# Fitting a minibinder to an acidic patch on an RNA-binding protein

How does a small protein grip a surface where carboxylates surround a few nonpolar side chains? Burying nonpolar surface helps binding, but stripping water from a charge is costly unless something compensates. That is the problem at this site on an RNA-binding protein from Thiomicrospira, which a 94-residue minibinder meets with a five-stranded sheet.

Target sequence: MTTLTKTQLKYLKGLGHHLNPVILVGAQGITDNLLKELNNALSHHELIKIKIAHDDRDARRAMNDEILTASKAQLVGAIGKTFILYRTNPKEPKISLPR

Starting binder: SEEEEEKEELKEFAKRLGIKSKAYRQRKFLAVRLKKGDDWLLIILQERKDGSWQLFAFYNKNGKPHYFKRRLKKLSTRELYEIARRVILRILGQ

Co-folded model of the target and the binder:
């Protein structure tokens, strides 16, 4: 997996800050259907925002870590209960990263 | 390898209890997702900077979500998987 540079990370954070969450991790937890939806969203958009509806911040981080591992995505930023995830689609690139 | 043997043993343990399982292992992280009927369990074990481990358990029983966390000591690979099996049995066993 290609590591994002500091410049690329800052660029993606700027883009991601304006996104609305497209996936809610709620009472049903992390299901196969959720991961399938996540994979589709990452393939289509490359940069997405998700919300993890859990009151404990340590629990939210742990759940996000599992999501990152399962989807092979990278963490771009975290604000409150929201997380910005990135995964390139090399067959159909959507986002041009700076050098 | 010990990791692959422990991972396979965990899958067989769950299977004998009628539980579907999927495990993800990284250097400082073990996650196990389990399903038994409508009940589900997510176990996350994470190594802290000081070498101790943190357990998170997220599960659904009878349509209601539950959650607990517990700080653990420094653990060997075998101990990590033994703890995971113990949590599986406690929450989804019977």

The target's acids include D32, D56, D58, D65 and E66. Among them lie its nonpolar I30, A59, A62 and M63.

All structures and binding effects here are computed predictions, not measurements. A script chooses the edits, always in the binder, and each variant is built on the running best and compared with it.

## 1. Q46K

Problem: Binder Q46, on strand 3, rests against target A62 and hydrogen-bonds to target D65. What does lysine do here?

Solution: Predicted affinity rises, and Q46K enters the running best. K46 forms a salt bridge with target D65, and charge pairing probably outweighs the lost packing. Elsewhere, binder Q26 reaches target T69, and binder R33 hydrogen-bonds to the backbone of target I30.

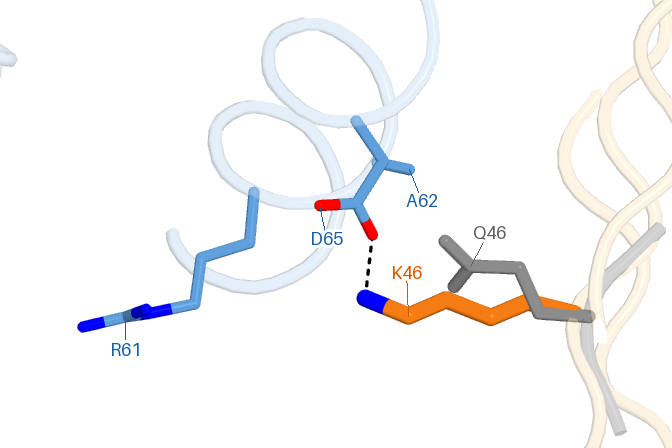
Q46K beside target R61, A62 and D65, with the old side chain gray, the new one orange and target residues blue. Only one of the repeated predictions is pictured each time, with dashes for its possible hydrogen bonds; only those that persist from model to model count as bonds in the text.

## 2. K46N

Problem: Binder K46 pairs with target D65. How does asparagine compare?

Solution: The variant ranks worse and is dropped. N46 only grazes target A62 and D65, apparently lacking the reach and charge to replace lysine.

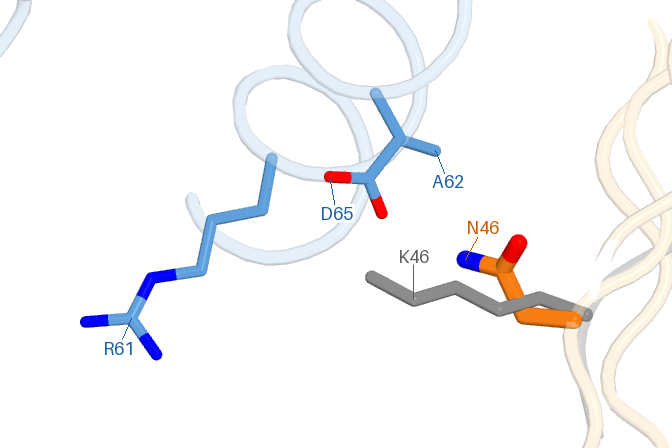
K46N with target R61, A62 and D65.

## 3. F29L and Y67F

Problem: Binder F29, on strand 2, lies against target D65 and E66. Binder Y67, on strand 5, covers target H54, D56 and A59 and hydrogen-bonds to D56. What follows from leucine and phenylalanine, respectively?

Solution: The pair is predicted to be tolerated, without gain, so the running best stays. F67 keeps the packing without the hydrogen bond, suggesting that the hydroxyl is dispensable. L29 retains target D65, while both it and binder Y24 lose target E66.

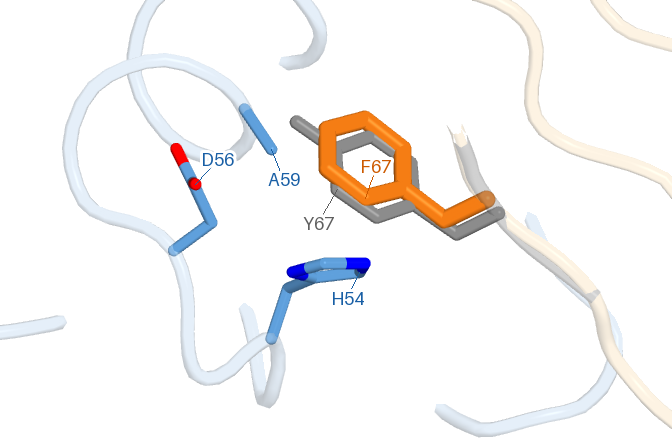
Y67F with target H54, D56 and A59.

## 4. F58M and K69R

Problem: Binder F58, on strand 4, contacts target H54, A59 and M63. Binder K69, on strand 5, forms salt bridges with target D56 and D58. How do methionine and arginine fare?

Solution: The predicted effect is negative, and neither is kept. R69 preserves the salt bridges, while M58 holds target H54 and M63 but loses A59. Thinner packing is a plausible cause, though the edits cannot be separated.

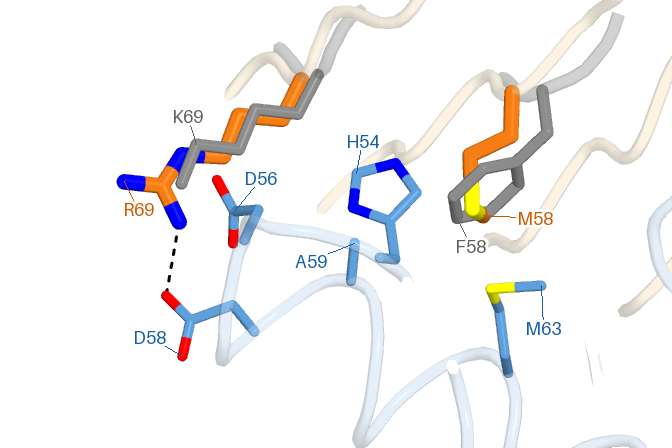
F58M and K69R with target H54, D56, D58, A59 and M63.

## 5. F29E and K36R

Problem: Binder F29 leans on target D65 and E66, while binder K36 has no lasting target contact. What happens with glutamate at 29 and arginine at 36?

Solution: This is a poorer predicted binder and is discarded. E29 sits near target D65 and E66, so repulsion is a likely contributor. R36 stays out of contact, and binder Y24 loses target E66 and A70.

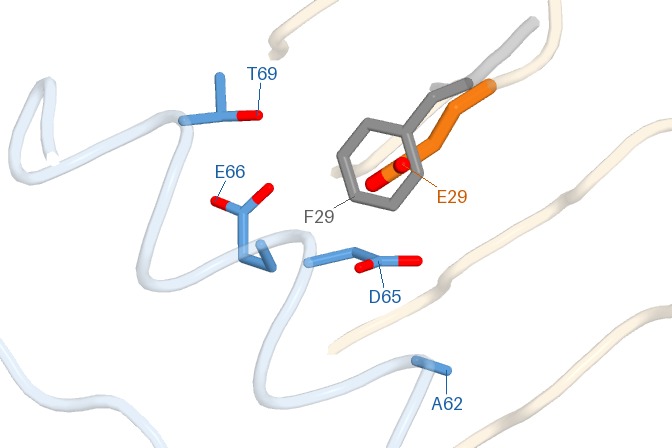
F29E with target A62, D65, E66 and T69.

## 6. F29Q and R33K

Problem: Binder F29 contacts target D65 and E66. Binder R33, also on strand 2, pairs with target D32 and E66 and bonds to the target's I30 backbone. What about glutamine and lysine?

Solution: Predicted affinity falls, leaving the running best unchanged. Q29 hydrogen-bonds to target E66, but K33 merely brushes target I30 and L35, and binder Y24 again loses target E66 and A70. Arginine's broad guanidinium may sustain a network that lysine cannot, although F29Q could share the blame.

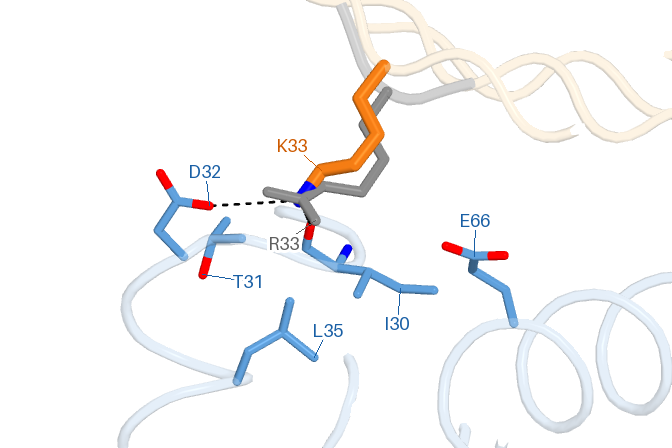
R33K with target I30, D32, L35 and E66.

## 7. K69I

Problem: Binder K69 bridges target D56 and D58. What if it becomes isoleucine?

Solution: The edit is predicted to be severely damaging and is rejected. No reliable bound arrangement emerges. Isoleucine presumably leaves these acids without their compensating charge.

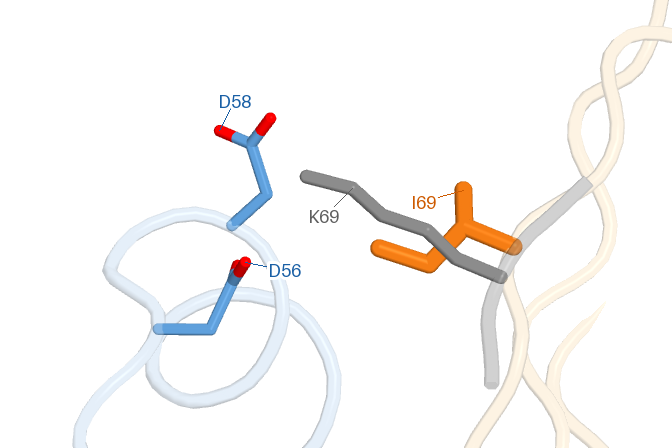
K69I with target D56 and D58.

## 8. Q26L and F56L

Problem: Binder Q26, on strand 1, touches target T69. Binder F56, on strand 4, covers target D58, A59 and A62. What does leucine at both do?

Solution: Predicted affinity holds about level, and the pair is not adopted. L26 keeps target T69, L56 keeps target D58 and A62, and binder Q54 gains a hydrogen bond to target D58. A smaller nonpolar group seems adequate at 56 in this setting.

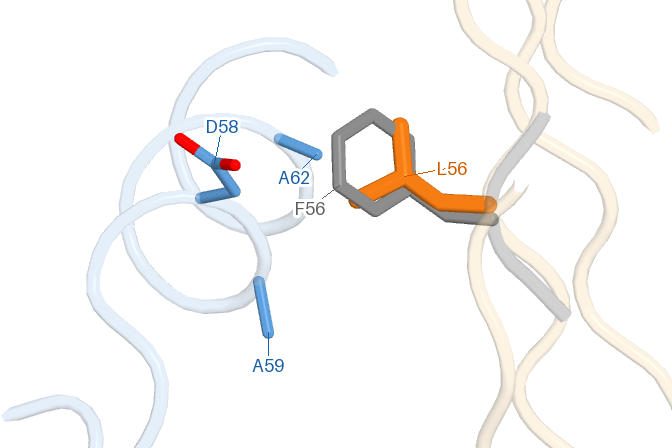
F56L with target D58, A59 and A62.

## 9. Q26L

Problem: What does replacing binder Q26, against target T69, with leucine do on its own?

Solution: The predicted effect is neutral, so Q26 stays. L26 still touches target T69, which binder F29 now also reaches. This contact apparently does not need an amide.

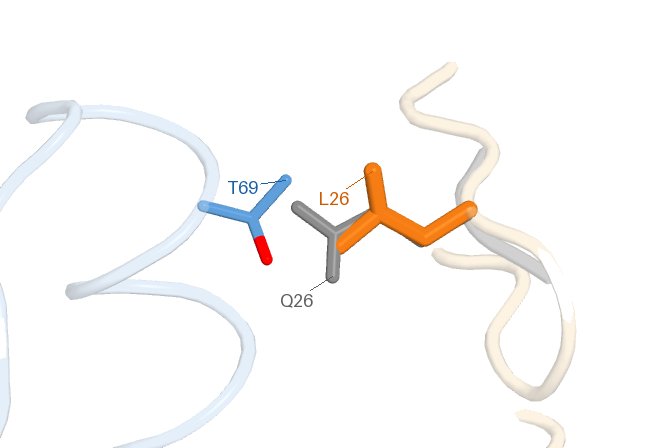
Q26L with target T69.

## 10. E9I and Y24T

Problem: Binder E9, in the first helix, has no steady contact with the target. Binder Y24, on strand 1, lies against target E66, T69 and A70. How do isoleucine and threonine perform?

Solution: The variant is a far better predicted binder and becomes the running best. T24 hydrogen-bonds to target E66 and keeps T69, while binder R33 loses its bond to the target's I30 backbone. A compact hydroxyl group may suit the acid better than a bulky ring. I9 makes no contact but could influence the fold, so neither edit gets sole credit.

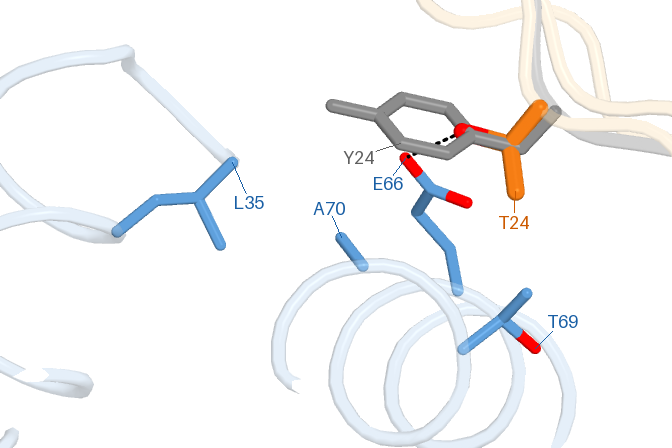
Y24T with target L35, E66, T69 and A70.

## 11. F29M and F58E

Problem: Binder F29 meets target D65 and E66, and binder F58 meets target H54, A59 and M63. What comes of methionine at 29 and glutamate at 58?

Solution: Predicted affinity falls steeply, and both are dropped. The complex cannot be modelled with confidence. Placing a charge against the largely nonpolar patch at 58 is a likely cost, though F29M is not tested alone.

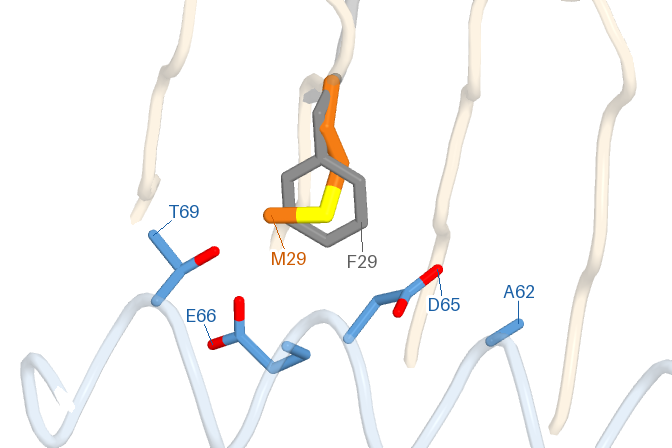
F29M with target A62, D65, E66 and T69.

## 12. I44A and F56R

Problem: Binder I44, on strand 3, and binder F56 both touch target A62, with F56 also covering target D58 and A59. What do alanine and arginine bring?

Solution: The predicted effect is strongly negative, and the variant is discarded. It yields no dependable pose. Together, the edits probably strip too much nonpolar cover from the target helix, despite adding a positive charge.

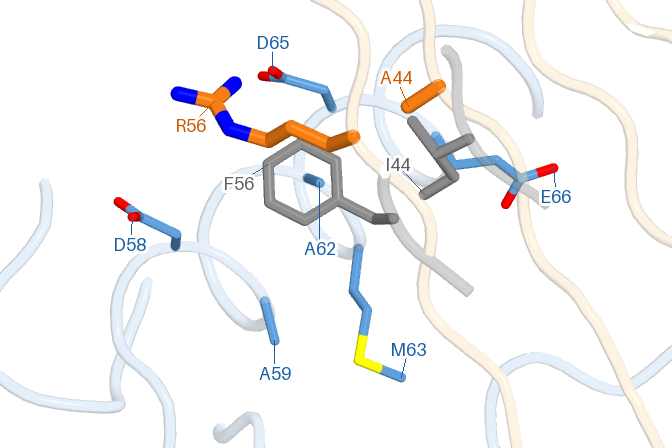
F56R and I44A with target D58, A59, A62 and M63.

## 13. K46Q and E47K

Problem: Binder K46 pairs with target D65, while neighbouring E47 has no stable target contact. What if the lysine moves to 47 and glutamine takes 46?

Solution: The variant ranks worse and is set aside. Q46 regains its packing on target A62 and hydrogen bond to D65, but K47 finds no partner. Positive charge seems to help where it can reach an acid.

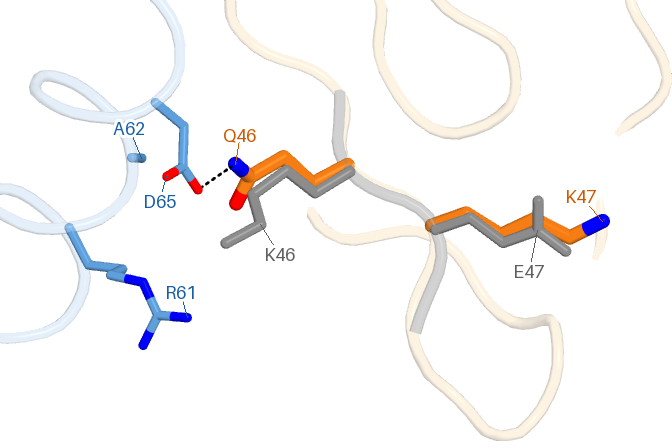
K46Q and E47K with target R61, A62 and D65.

## 14. L42W

Problem: Binder L42, on strand 3, nestles against target I30 and M63. How does tryptophan compare?

Solution: It gives a much poorer predicted binder, so leucine stays. W42 keeps those contacts, adds target G29 and E66, and hydrogen-bonds to E66. However, binder R33 loses its salt bridge to target D32, and binder W40 shifts from target G29 to A27. The large ring probably crowds its neighbours.

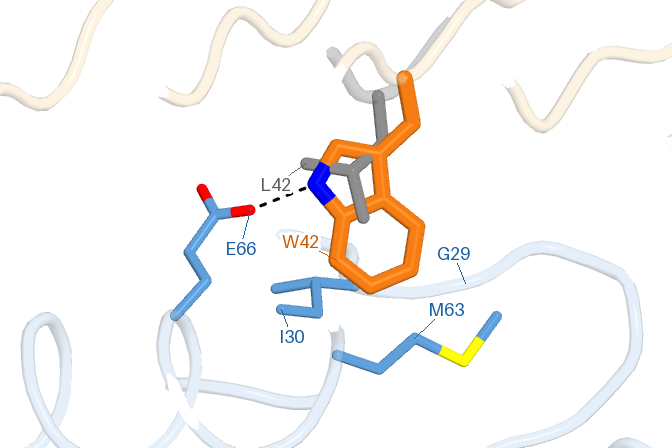
L42W with target G29, I30, M63 and E66.

## 15. A57V and P65N

Problem: Neither binder A57, on strand 4, nor binder P65, on strand 5, steadily touches the target. What do valine and asparagine change?

Solution: The pair is predicted to be advantageous and joins the running best. N65 hydrogen-bonds to the backbone of target A27, while V57 stays out of contact. The new bond may help, as may valine's preference for strands, but their shares are unknown.

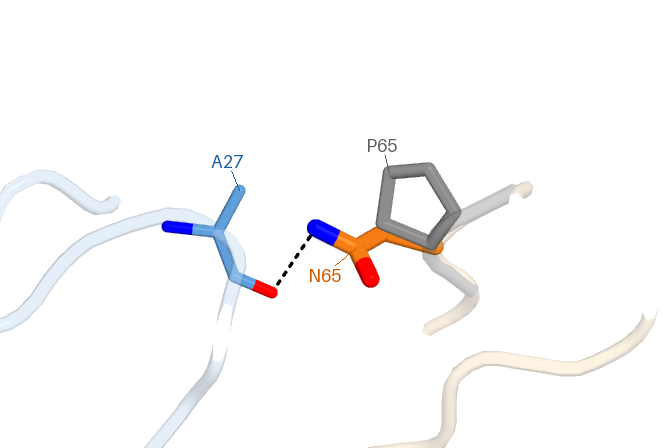
P65N with target A27.

## 16. Y67R

Problem: Binder Y67 covers target H54, D56 and A59 and hydrogen-bonds to D56. How does arginine fare in this acidic loop region?

Solution: Predicted affinity falls sharply, and tyrosine remains. R67 gains a salt bridge with target D55 but gives up the original contacts. Since phenylalanine was tolerated in variant 3, ring packing is probably what matters.

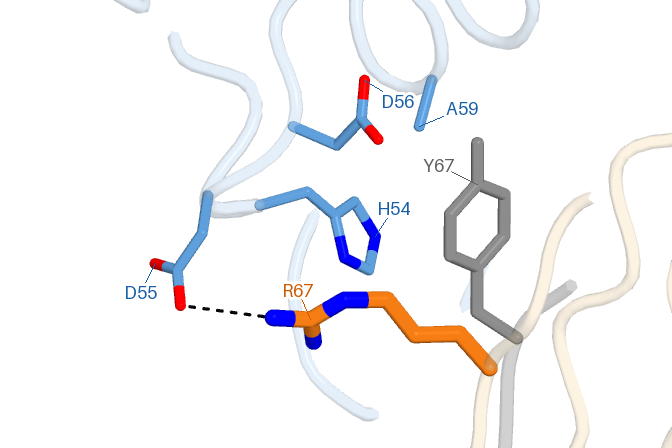
Y67R with target H54, D55, D56 and A59.

## 17. F58Q

Problem: Binder F58 sits against target H54, A59 and M63. What does glutamine do there?

Solution: The variant ranks far worse and is rejected. Q58 scarcely reaches target H54, although binder I44 picks up target M63. As the methionine and glutamate variants hinted, this patch appears to favor a broad nonpolar ring.

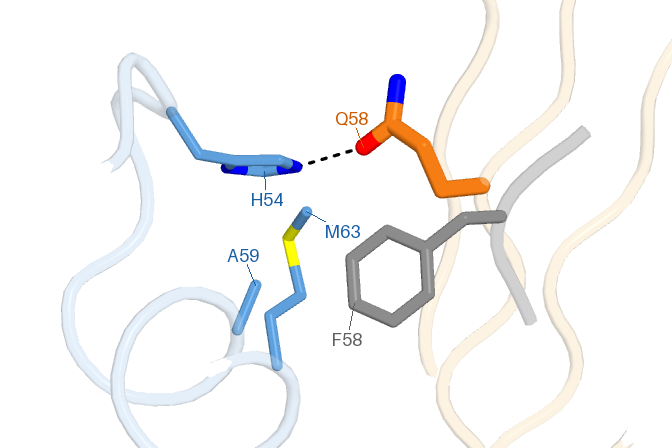
F58Q with target H54, A59 and M63.

## 18. F29L and K73R

Problem: Binder F29 contacts target D65 and E66, and binder K73 has no persistent target contact. What is the effect of leucine and arginine?

Solution: Predicted binding barely changes, so neither is carried forward. L29 touches target D65 and T69, and R73 remains unengaged. Binder K22, T24 and Q26 add contacts with target D32, E66 and T69, respectively, to no net benefit. Leucine again seems an adequate substitute at 29.

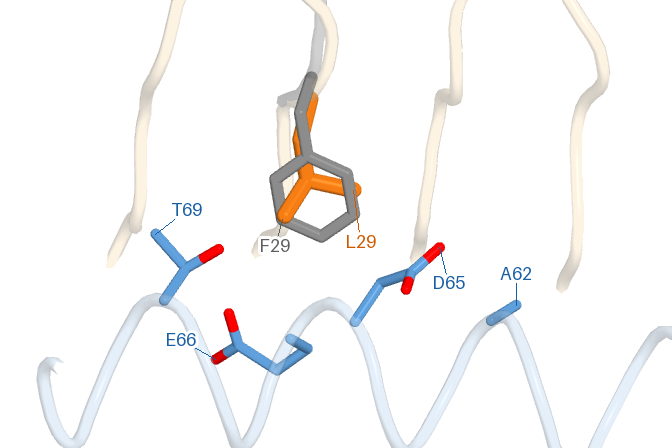
F29L with target A62, D65, E66 and T69.

## 19. K46E and N65V

Problem: Binder K46 pairs with target D65, and binder N65 bonds to the target's A27 backbone. What happens with glutamate and valine?

Solution: The predicted effect is strongly negative, and the running best stands. E46 pairs with target R61 but lies close to the like-charged target D65. V65 only packs against target A27, and binder K69 loses target D56. Repulsion and lost polar contacts may both contribute.

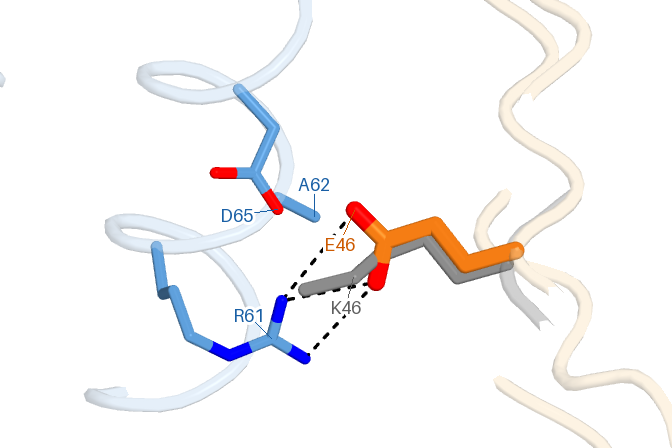
K46E with target R61, A62 and D65.

## What this target wants

The overall best is variant 15, carrying E9I, Y24T, Q46K, A57V and P65N. It is a far better predicted binder than the start, with a confidently modelled interface.

Final binder: SEEEEEKEILKEFAKRLGIKSKATRQRKFLAVRLKKGDDWLLIILKERKDGSWQLFVFYNKNGKNHYFKRRLKKLSTRELYEIARRVILRILGQ

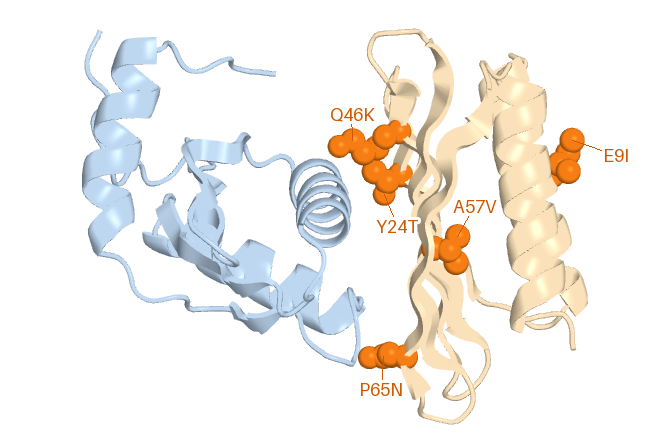
The final complex, with the target pale blue, the binder pale orange and side chains that differ from the start as orange spheres.

The predictions favor a nonpolar centre: binder L42, I44, F56 and F58 over target I30, A59, A62 and M63, with an aromatic ring at binder 67 against target H54. Leucine appears acceptable at binder 26, 29 and 56.

Around this centre, they favor positive charges that reach specific acids: binder K46 for target D65, binder K69 for target D56 and D58, and binder R33 for target D32 and E66. Binder K22 also pairs with target D32 in the final model, though it is never edited. Small hydrogen-bond donors, binder T24 for target E66 and binder N65 for the target's A27 backbone, belong to favored pairs of edits whose individual effects are unresolved.

The predictions argue against acids at binder 29 and 46, polar side chains at 58, extra bulk at 42, losing the charge at 69, and trading the nonpolar cover at 44, 56 or 67 away, even for a positive charge.